Scientist: The target is a bacterial polymerase beta nucleotidyltransferase domain-containing protein: MMTIDTASANDRFGLKPHTISAIQKVFARHPEIRQAVLYGSRAKGTYRPGSDIDLTLFGDALTYTRLDRIETEIDDLLLPYTVDLSLHAQIDNTDLLDHIQRVGQVFYQRDEFEAT
The starting antibody Fv, numbered sequentially along its heavy (H:) and light (L:) chains, is: VH: QVQLTESGPGLVAPSQSLSITCTVSGFSLTSYSDHWVRQPPGKGLEWLVVILSDGTAKYNSALKSRLSISKDNSKSQVFLKMNSLQTDDTAMYYCARLDLMGYWGQGTTLTVSS VL: DIELTQSPATLSVTPGDSVSLSCRASQSNIFQFHWYQQKSHESPRLLIKYVNQLVSGIPSRFSGSGSGTDFTLSINSVETEDFGMYFCQQIYASARTFGGGTKLEIK

The predicted pose of the binder on its target:
Amino acid sequence: MMTIDTASANDRFGLKPHTISAIQKVFARHPEIRQAVLYGSRAKGTYRPGSDIDLTLFGDALTYTRLDRIETEIDDLLLPYTVDLSLHAQIDNTDLLDHIQRVGQVFYQRDEFEAT
Amino acid sequence: QVQLTESGPGLVAPSQSLSITCTVSGFSLTSYSDHWVRQPPGKGLEWLVVILSDGTAKYNSALKSRLSISKDNSKSQVFLKMNSLQTDDTAMYYCARLDLMGYWGQGTTLTVSS
Amino acid sequence: DIELTQSPATLSVTPGDSVSLSCRASQSNIFQFHWYQQKSHESPRLLIKYVNQLVSGIPSRFSGSGSGTDFTLSINSVETEDFGMYFCQQIYASARTFGGGTKLEIK
């Protein structure tokens, strides 16, 4: 198994920092995304070099129409990974919800909400 | 300014139904969700339901059989109905926007008494 | 489903004391976790979001920490305006769960 070399440092999920930053910049353009949580093998540390990037998006205002736009922007990054996006509020599979709750790790969090 | 205002009947007899309205301003119900939370006198907060921007509703599982929620986006109004009221449904009922910042209405009191 | 247990139920302190309020979740690895303050006859007010992020306008004497099932709200040097109720909150599939609350009162 190929783990990214830094233990608990900010190198995360077996991904290079520029890959993480690129995905996060896409999310930052969509204020409906309050948080993105990574799950699956990259959250558990059992990933292989080509493992999927499994992300679920939190935000009460997210819709499938918005998700389609986000997916298009992620695809345009031309990353050498499959990025699997879902809307957390729309997941019906209890085993998946439990897995995310158990192993999920925050990938992106919107830092502010402007009061005015 | 973000504002939420609840209006309801105040006093209701047991076995009747509650209907309360939340009127919102400063944001659109097509872009944000709306929640209902209640607080019995001297007790804590109990979440009841959310209606998401696309109209999808999620209910407190313990109360699901008695609750329904709907909205009118063009009037900026959210409607909560609760059936089969009992005295332990007596509480302050709040309308709230909870997804990033906590915006709460002032609440409307419901008393269930014969 | 998820239950949040807050302790103690009441905490009596003198202004200037530093205190910690506990919230324990029935399920581990909770990452959408917030703290609210509620003063008498007022609606709740968000203090801390996402475990440890201070909301804009909230004094820096408030802080949050925790992971897994154990979460803490800390108030460094309690001021008289801090007395009231404190609630923790967790989000799961858009549903919200609140703890039973801790009352912070003057000793």
């Amino acid at each position: 198994m190929m783990t990214i070399d830094t233990a608990s440092a900010n190198d995360r999920f077996g991904l290079k920092p520029h890959t993480i930053s690129a995905i996060q910049k896409v999310f930052a353009r969509h204020p409906e995304i309050r948080q993105a949580v990574l799950y699956g093998s990259r959250a558990k540390g059992t990933y292989r070099p080509g493992s999927d990037i499994d992300l679920t998006l939190f935000g009460d205002a997210l819709t499938y129409t918005r998700l389609d736009r986000i997916e298009t922007e992620i695809d345009d990054l031309l990353l050498p990974y499959t990025v699997d996006l879902s809307l957390h509020a729309q997941i019906d599979n209890t085993d998946l919800l439990d897995h995310i709750q158990r192993v999920g790790q925050v990938f992106y969090q919107r830092d502010e909400f402007e009061a005015t | 300014q973000v504002q939420l205002t609840e209006s309801g009947p105040g006093l209701v007899a047991p076995s009747q139904s509650l209907s309360i309205t939340c009127t919102v301003s400063g944001f659109s119900l097509t872009s944000y969700s709306d929640h209902w939370v209640r607080q019995p006198p001297g007790k804590g907060l109990e979440w009841l339901v959310v209606i998401l921007s696309d109209g999808t509703a999620k209910y407190n599982s313990a109360l699901k059989s008695r609750l329904s929620i709907s909205k009118d986006n063009s009037k900026s109004q959210v409607f909560l109905k609760m059936n089969s009221l009992q005295t332990d449904d007596t509480a302050m009922y709040y309308c709230a926007r909870l997804d990033l910042m906590g915006y709460w209405g002032q609440g409307t009191t419901l008393t269930v008494s014969s | 489903d998820i239950e949040l247990t807050q302790s103690p139920a009441t905490l009596s302190v003198t202004p200037g004391d530093s205190v910690s309020l506990s919230c324990r979740a029935s399920q581990s690895n909770i990452f959408q976790f917030h703290w609210y303050q509620q003063k008498s006859h007022e609606s709740p007010r968000l203090l801390i979001k996402y475990v440890n992020q201070l909301v804009s306008g909230i004094p820096s004497r408030f802080s949050g920490s925790g992971s897994g099932t154990d979460f803490t709200l800390s108030i460094n040097s309690v001021e008289t305006e801090d007395f009231g109720m404190y609630f923790c909150q967790q989000i799961y599939a858009s549903a919200r769960t609140f703890g039973g609350g801790t009352k912070l009162e003057i000793k």

Colleague: All structures and outcomes here come from computed predictions of the interface, not from measurements.

Scientist: How do H:Ser53 to Pro, L:Lys49 to Leu and L:Gln53 to Gly alter recognition of the target?

Colleague: Predicted recognition worsens, so the starting design remains the reference. L:Gln53 in CDR-L2 hydrogen-bonds to target Gln109, which glycine's missing side chain rules out. H:Ser53 in CDR-H2 and framework L:Lys49 only graze the target. The variant has no reliable pose, leaving the cause uncertain.

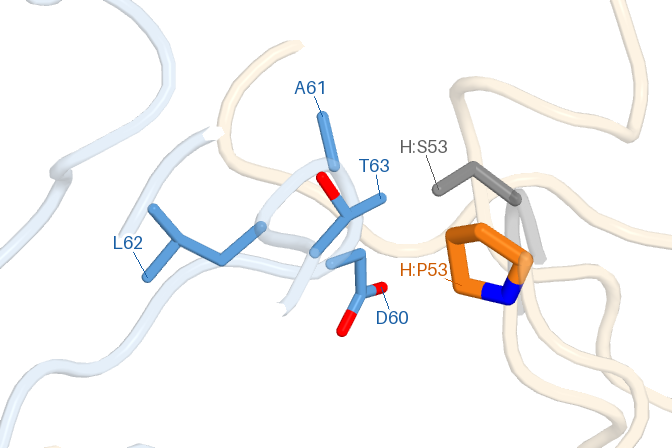
H:Ser53 to Pro near target Asp60, Ala61 and Thr63, with old side chain gray, new orange and target blue. Dashes in these pictures mark polar contacts in a single prediction; the text follows the consensus of the predictions, so the two can differ.

Scientist: If the reference acquires H:Tyr32 to Val and L:Gln32 to Glu, which way would binding move?

Colleague: Sharply upward, the prediction says, and this becomes the reference. In CDR-L1, L:Gln32 hydrogen-bonds to target Gln35 and rests against Phe58. Glutamate packs against Arg34 and Gln35, forming a salt bridge with the arginine, while L:Phe31 gains contact with target Ile100 and Gly104. CDR-H1 position 32 goes from grazing target Ala61 to no lasting contact. The charge pairing plausibly helps, though the changes arrive together.

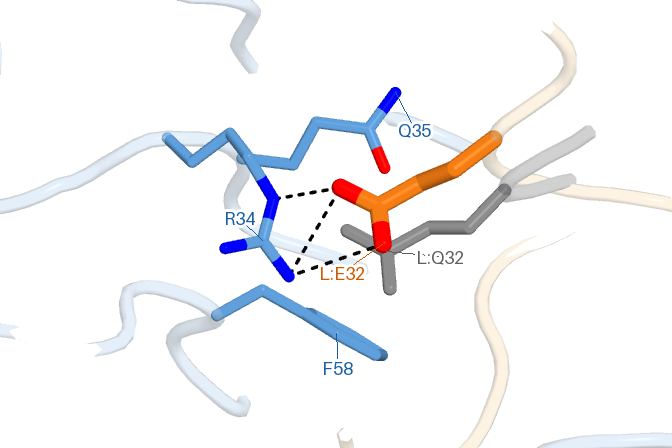
L:Gln32 to Glu beside target Arg34, Gln35 and Phe58.

Scientist: What is your verdict on L:Ala93 to His with L:Ser94 to Tyr: help, hindrance or neither?

Colleague: A large predicted hindrance, so neither stays. These small CDR-L3 residues brush the target, L:Ala93 at His88 and L:Ser94 at Asp60 and Ala89. Two rings may crowd that space, but no dependable pose emerges to show it.

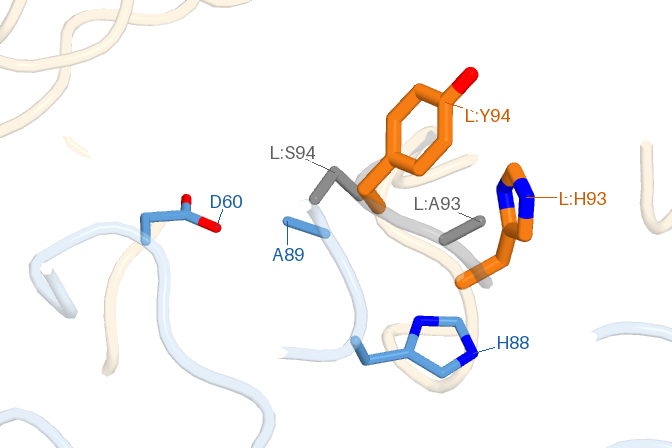
L:Ala93 to His and L:Ser94 to Tyr, overlaid on the earlier pose near target Asp60, His88 and Ala89.

Scientist: What do H:Lys58 to Tyr and L:Glu32 to Gln do to recognition?

Colleague: Modelled recognition worsens greatly, and the reference stands. H:Lys58 in CDR-H2 packs against target Ala89 and hydrogen-bonds to its backbone, while reverting L:Glu32 removes a charge paired with Arg34. Either loss could matter, and the variant's placement is uncertain.

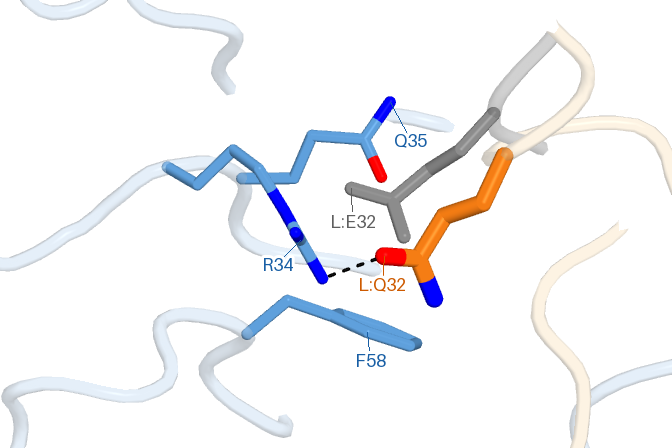
L:Glu32 to Gln with target Arg34, Gln35 and Phe58.

Scientist: Suppose it takes L:Asn29 to Ser and L:Glu32 to Asn. Where does binding go?

Colleague: Steeply downward in the prediction, so both are discarded. L:Asn29 in CDR-L1 hydrogen-bonds to the backbone of target Gln101 and Gly104, whereas the shorter serine merely skims Gln101. L:Asn32 hydrogen-bonds to target Gln35 but offers no salt bridge. L:Phe31 also loses packing, so the whole loop seems less well seated.

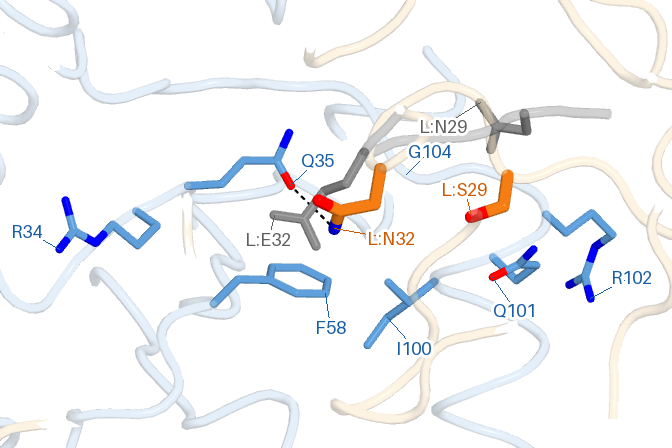
L:Glu32 to Asn and L:Asn29 to Ser near target Arg34, Gln35, Gln101 and Gly104.

Scientist: Do H:Leu100 to Phe and L:Ile91 to Leu help or hinder?

Colleague: They are predicted to hinder, and are dropped. In CDR-H3, phenylalanine keeps leucine's packing against target Arg34 and adds Glu112. In CDR-L3, position 91 goes from brushing Arg34 to packing against Phe58. These added contacts don't explain the decline.

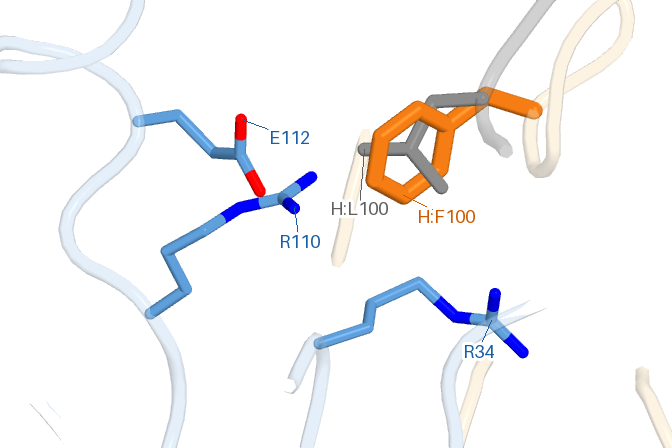
H:Leu100 to Phe beside target Arg34, Arg110 and Glu112.

Scientist: How does recognition respond to H:Ser33 to Arg with H:Leu100 to Met?

Colleague: It is predicted to worsen greatly, and we keep the reference. H:Ser33 in CDR-H1 hydrogen-bonds to target Asp60. Arginine might seem a natural partner, but the antibody adopts a different pose, with H:Arg33 pairing with target Asp75 and Asp76 and touching Leu78. H:Met100 loses leucine's contact with Arg34. The new salt bridges apparently cannot repay leaving the original arrangement.

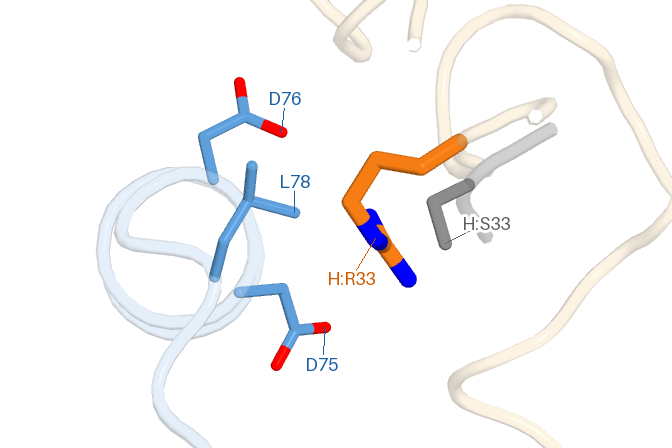
H:Ser33 to Arg near target Asp75, Asp76 and Leu78, with the old binder overlaid on the new pose.

Scientist: With L:Glu32 to Met alone, which direction would binding move?

Colleague: Far downward, by prediction, so glutamate stays. Methionine packs against target Gln35 and Phe58 but cannot form the salt bridge with Arg34. The pose shifts, and H:Asp99 loses its own bridge to that arginine. Together with the glutamine and asparagine variants, this suggests the position needs negative charge.

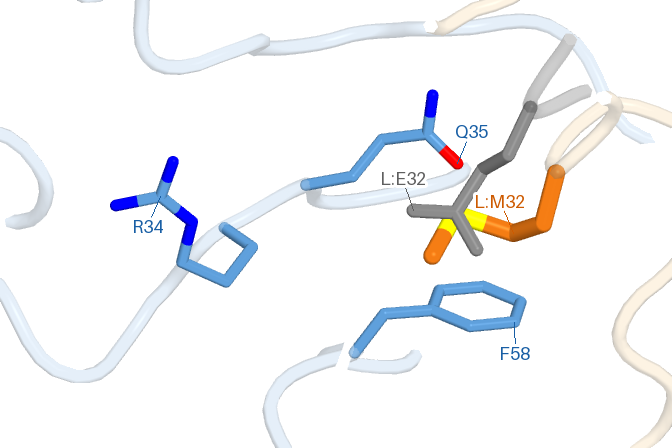
L:Glu32 to Met with target Arg34, Gln35 and Phe58.

Scientist: And your verdict on L:Phe31 to His?

Colleague: A major predicted hindrance, which we leave behind. This CDR-L1 phenylalanine lies against target Val37, Ile100, Gln101, Gly104 and Val106, while its backbone hydrogen-bonds to Gln35. A smaller, polar ring probably suits that largely hydrophobic patch poorly, though the variant cannot be placed reliably.

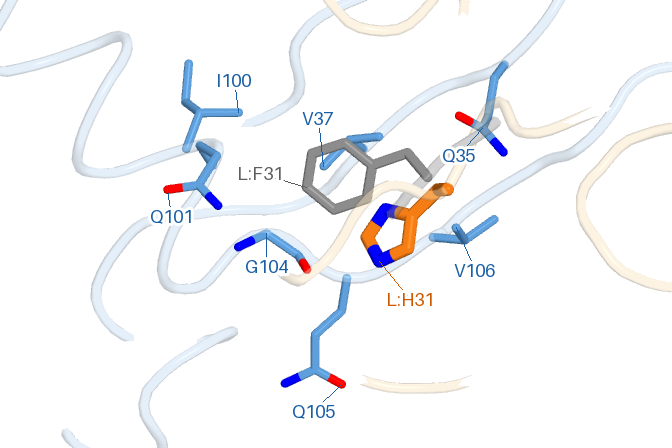
L:Phe31 to His among target Val37, Ile100, Gly104 and Val106.

Scientist: How does H:Ser33 to Tyr alter recognition?

Colleague: Predicted recognition improves, making this the reference. Serine's hydrogen bond to target Asp60 gives way to tyrosine packing across Asp60 and Ala61, and H:His35 now hydrogen-bonds to the aspartate. H:Met101 gains contact with target Glu112, although L:Phe31 loses its backbone bond. The ring probably helps by covering more of this target loop.

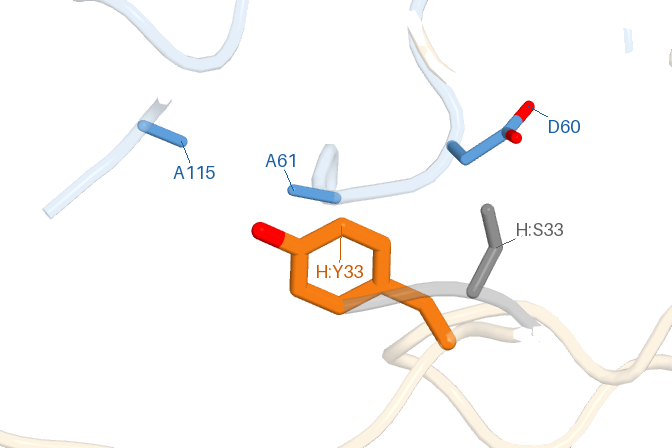
H:Ser33 to Tyr near target Asp60, Ala61 and Ala115.

Scientist: If we add H:Val32 to Pro, L:Ile30 to Gly and L:Ala95 to Tyr, where does binding go?

Colleague: Upward in the prediction, and all three join the reference. None of these positions, in CDR-H1, CDR-L1 and CDR-L3 respectively, holds a steady target contact beforehand, and afterwards only L:Gly30 grazes Gln101. The pose shifts: H:Leu52 takes over from H:Tyr33 at target Ala61, L:Asn29 meets Phe58, and H:His35 loses its bond to Asp60. Altered loop shape may be responsible, but no single change can be credited.

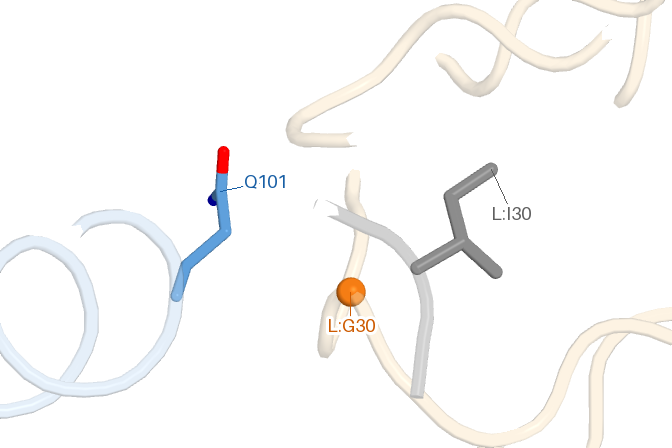
L:Ile30 to Gly beside target Gln101.

Scientist: Are H:Leu52 to Ile, L:Asn29 to Ser and L:Ile91 to Val a help or a hindrance?

Colleague: A severe predicted hindrance, so the reference holds. H:Leu52 in CDR-H2 packs against target Asp60 and Ala61, L:Asn29 against Phe58, and L:Ile91 against Arg34. Reshaping one side chain and shortening two may loosen the fit, but there is no trustworthy pose to check.

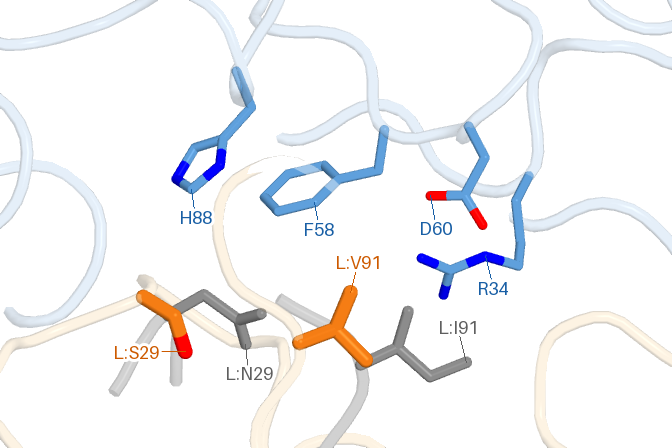
L:Asn29 to Ser and L:Ile91 to Val near target Arg34, Phe58, Asp60 and His88.

Scientist: What happens to recognition with H:Leu29 to Pro and H:Asp99 to Asn?

Colleague: It worsens greatly in the model, and neither is kept. H:Asp99 in CDR-H3 forms salt bridges with target Arg34 and Arg110, despite the nearby acids Asp60 and Glu112. Asparagine gives up that charge. H:Leu29 only brushes target Thr116, but proline could distort CDR-H1. With the pose unresolved, both remain suspects.

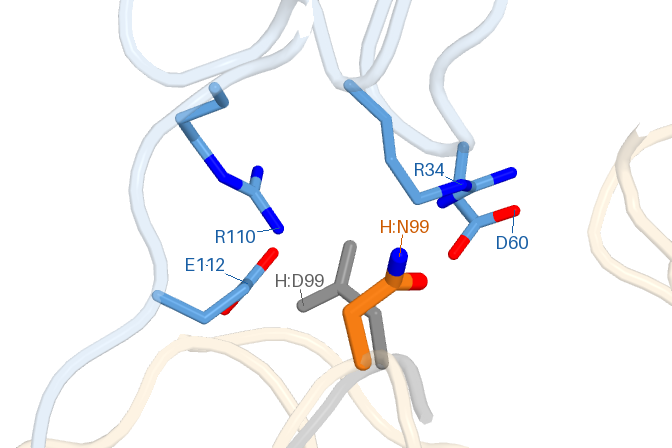
H:Asp99 to Asn, overlaid on the earlier pose near target Arg34, Asp60, Arg110 and Glu112.

Scientist: Were the reference to acquire L:Ile91 to Asp, how would binding move?

Colleague: Strongly downward, as predicted here, so isoleucine stays. Aspartate replaces packing against target Arg34 with a salt bridge, and L:Ala93 loses contact with Ala89. That arginine already pairs with L:Glu32 and H:Asp99, so another acid may cost more in repulsion and shed water than it earns.

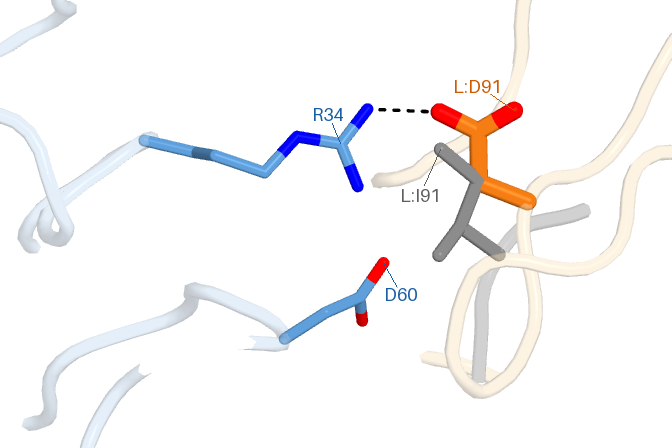
L:Ile91 to Asp beside target Arg34 and Asp60.

Scientist: How do you judge H:Leu29 to His with L:Ala93 to Leu?

Colleague: A predicted hindrance, and both are set aside. Histidine loses the faint touch on target Thr116, while leucine packs against Ala89 as alanine does. Elsewhere, L:Phe31 loses target Val106, and L:Glu32 and L:Tyr50 lose packing against Arg34, suggesting an indirect disturbance of the fit.

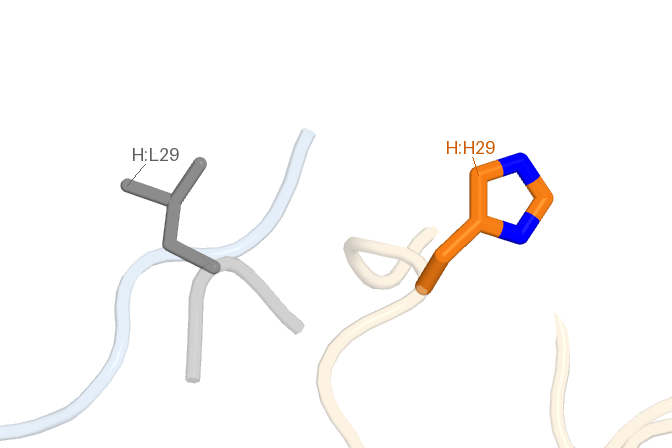
H:Leu29 to His, with the old binder overlaid on the new pose and no target residue close enough to draw.

Scientist: Which design is best overall?

Colleague: The one carrying H:Pro32, H:Tyr33, L:Gly30, L:Glu32 and L:Tyr95. It has a confidently modelled interface and is predicted to bind far better than the start: VH: QVQLTESGPGLVAPSQSLSITCTVSGFSLTSPYDHWVRQPPGKGLEWLVVILSDGTAKYNSALKSRLSISKDNSKSQVFLKMNSLQTDDTAMYYCARLDLMGYWGQGTTLTVSS VL: DIELTQSPATLSVTPGDSVSLSCRASQSNGFEFHWYQQKSHESPRLLIKYVNQLVSGIPSRFSGSGSGTDFTLSINSVETEDFGMYFCQQIYASYRTFGGGTKLEIK

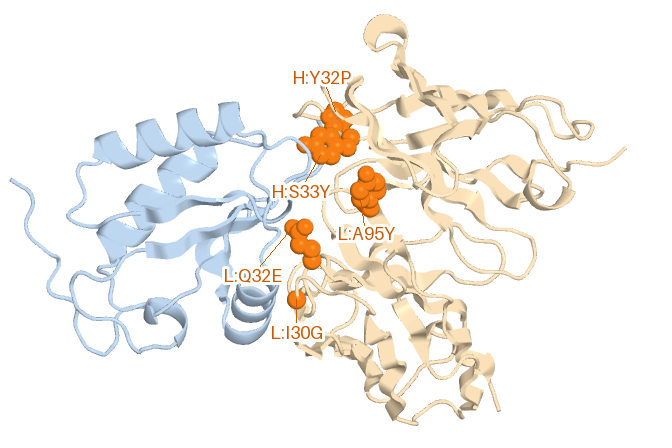
The final complex, with target pale blue, binder pale orange and side chains differing from the start as orange spheres.

Scientist: So what does this target want from a binder?

Colleague: The predictions favor acids at L:32 and H:99 around target Arg34, with isoleucine at L:91 packing against it. They favor phenylalanine at L:31 on the Val37, Ile100 and Val106 patch, and tyrosine at H:33 over Asp60, supported by H:Leu52 and a salt bridge from L:Arg96. L:Tyr50 and L:Gln53 hold target Gln109.

They disfavor neutralising L:32, making L:31 polar or adding an acid at L:91. Arginine at H:33 and bulk at L:93 and L:94 also look risky, though those appear only in combinations. An extra salt bridge or contact seems worthwhile only when the surrounding fit survives.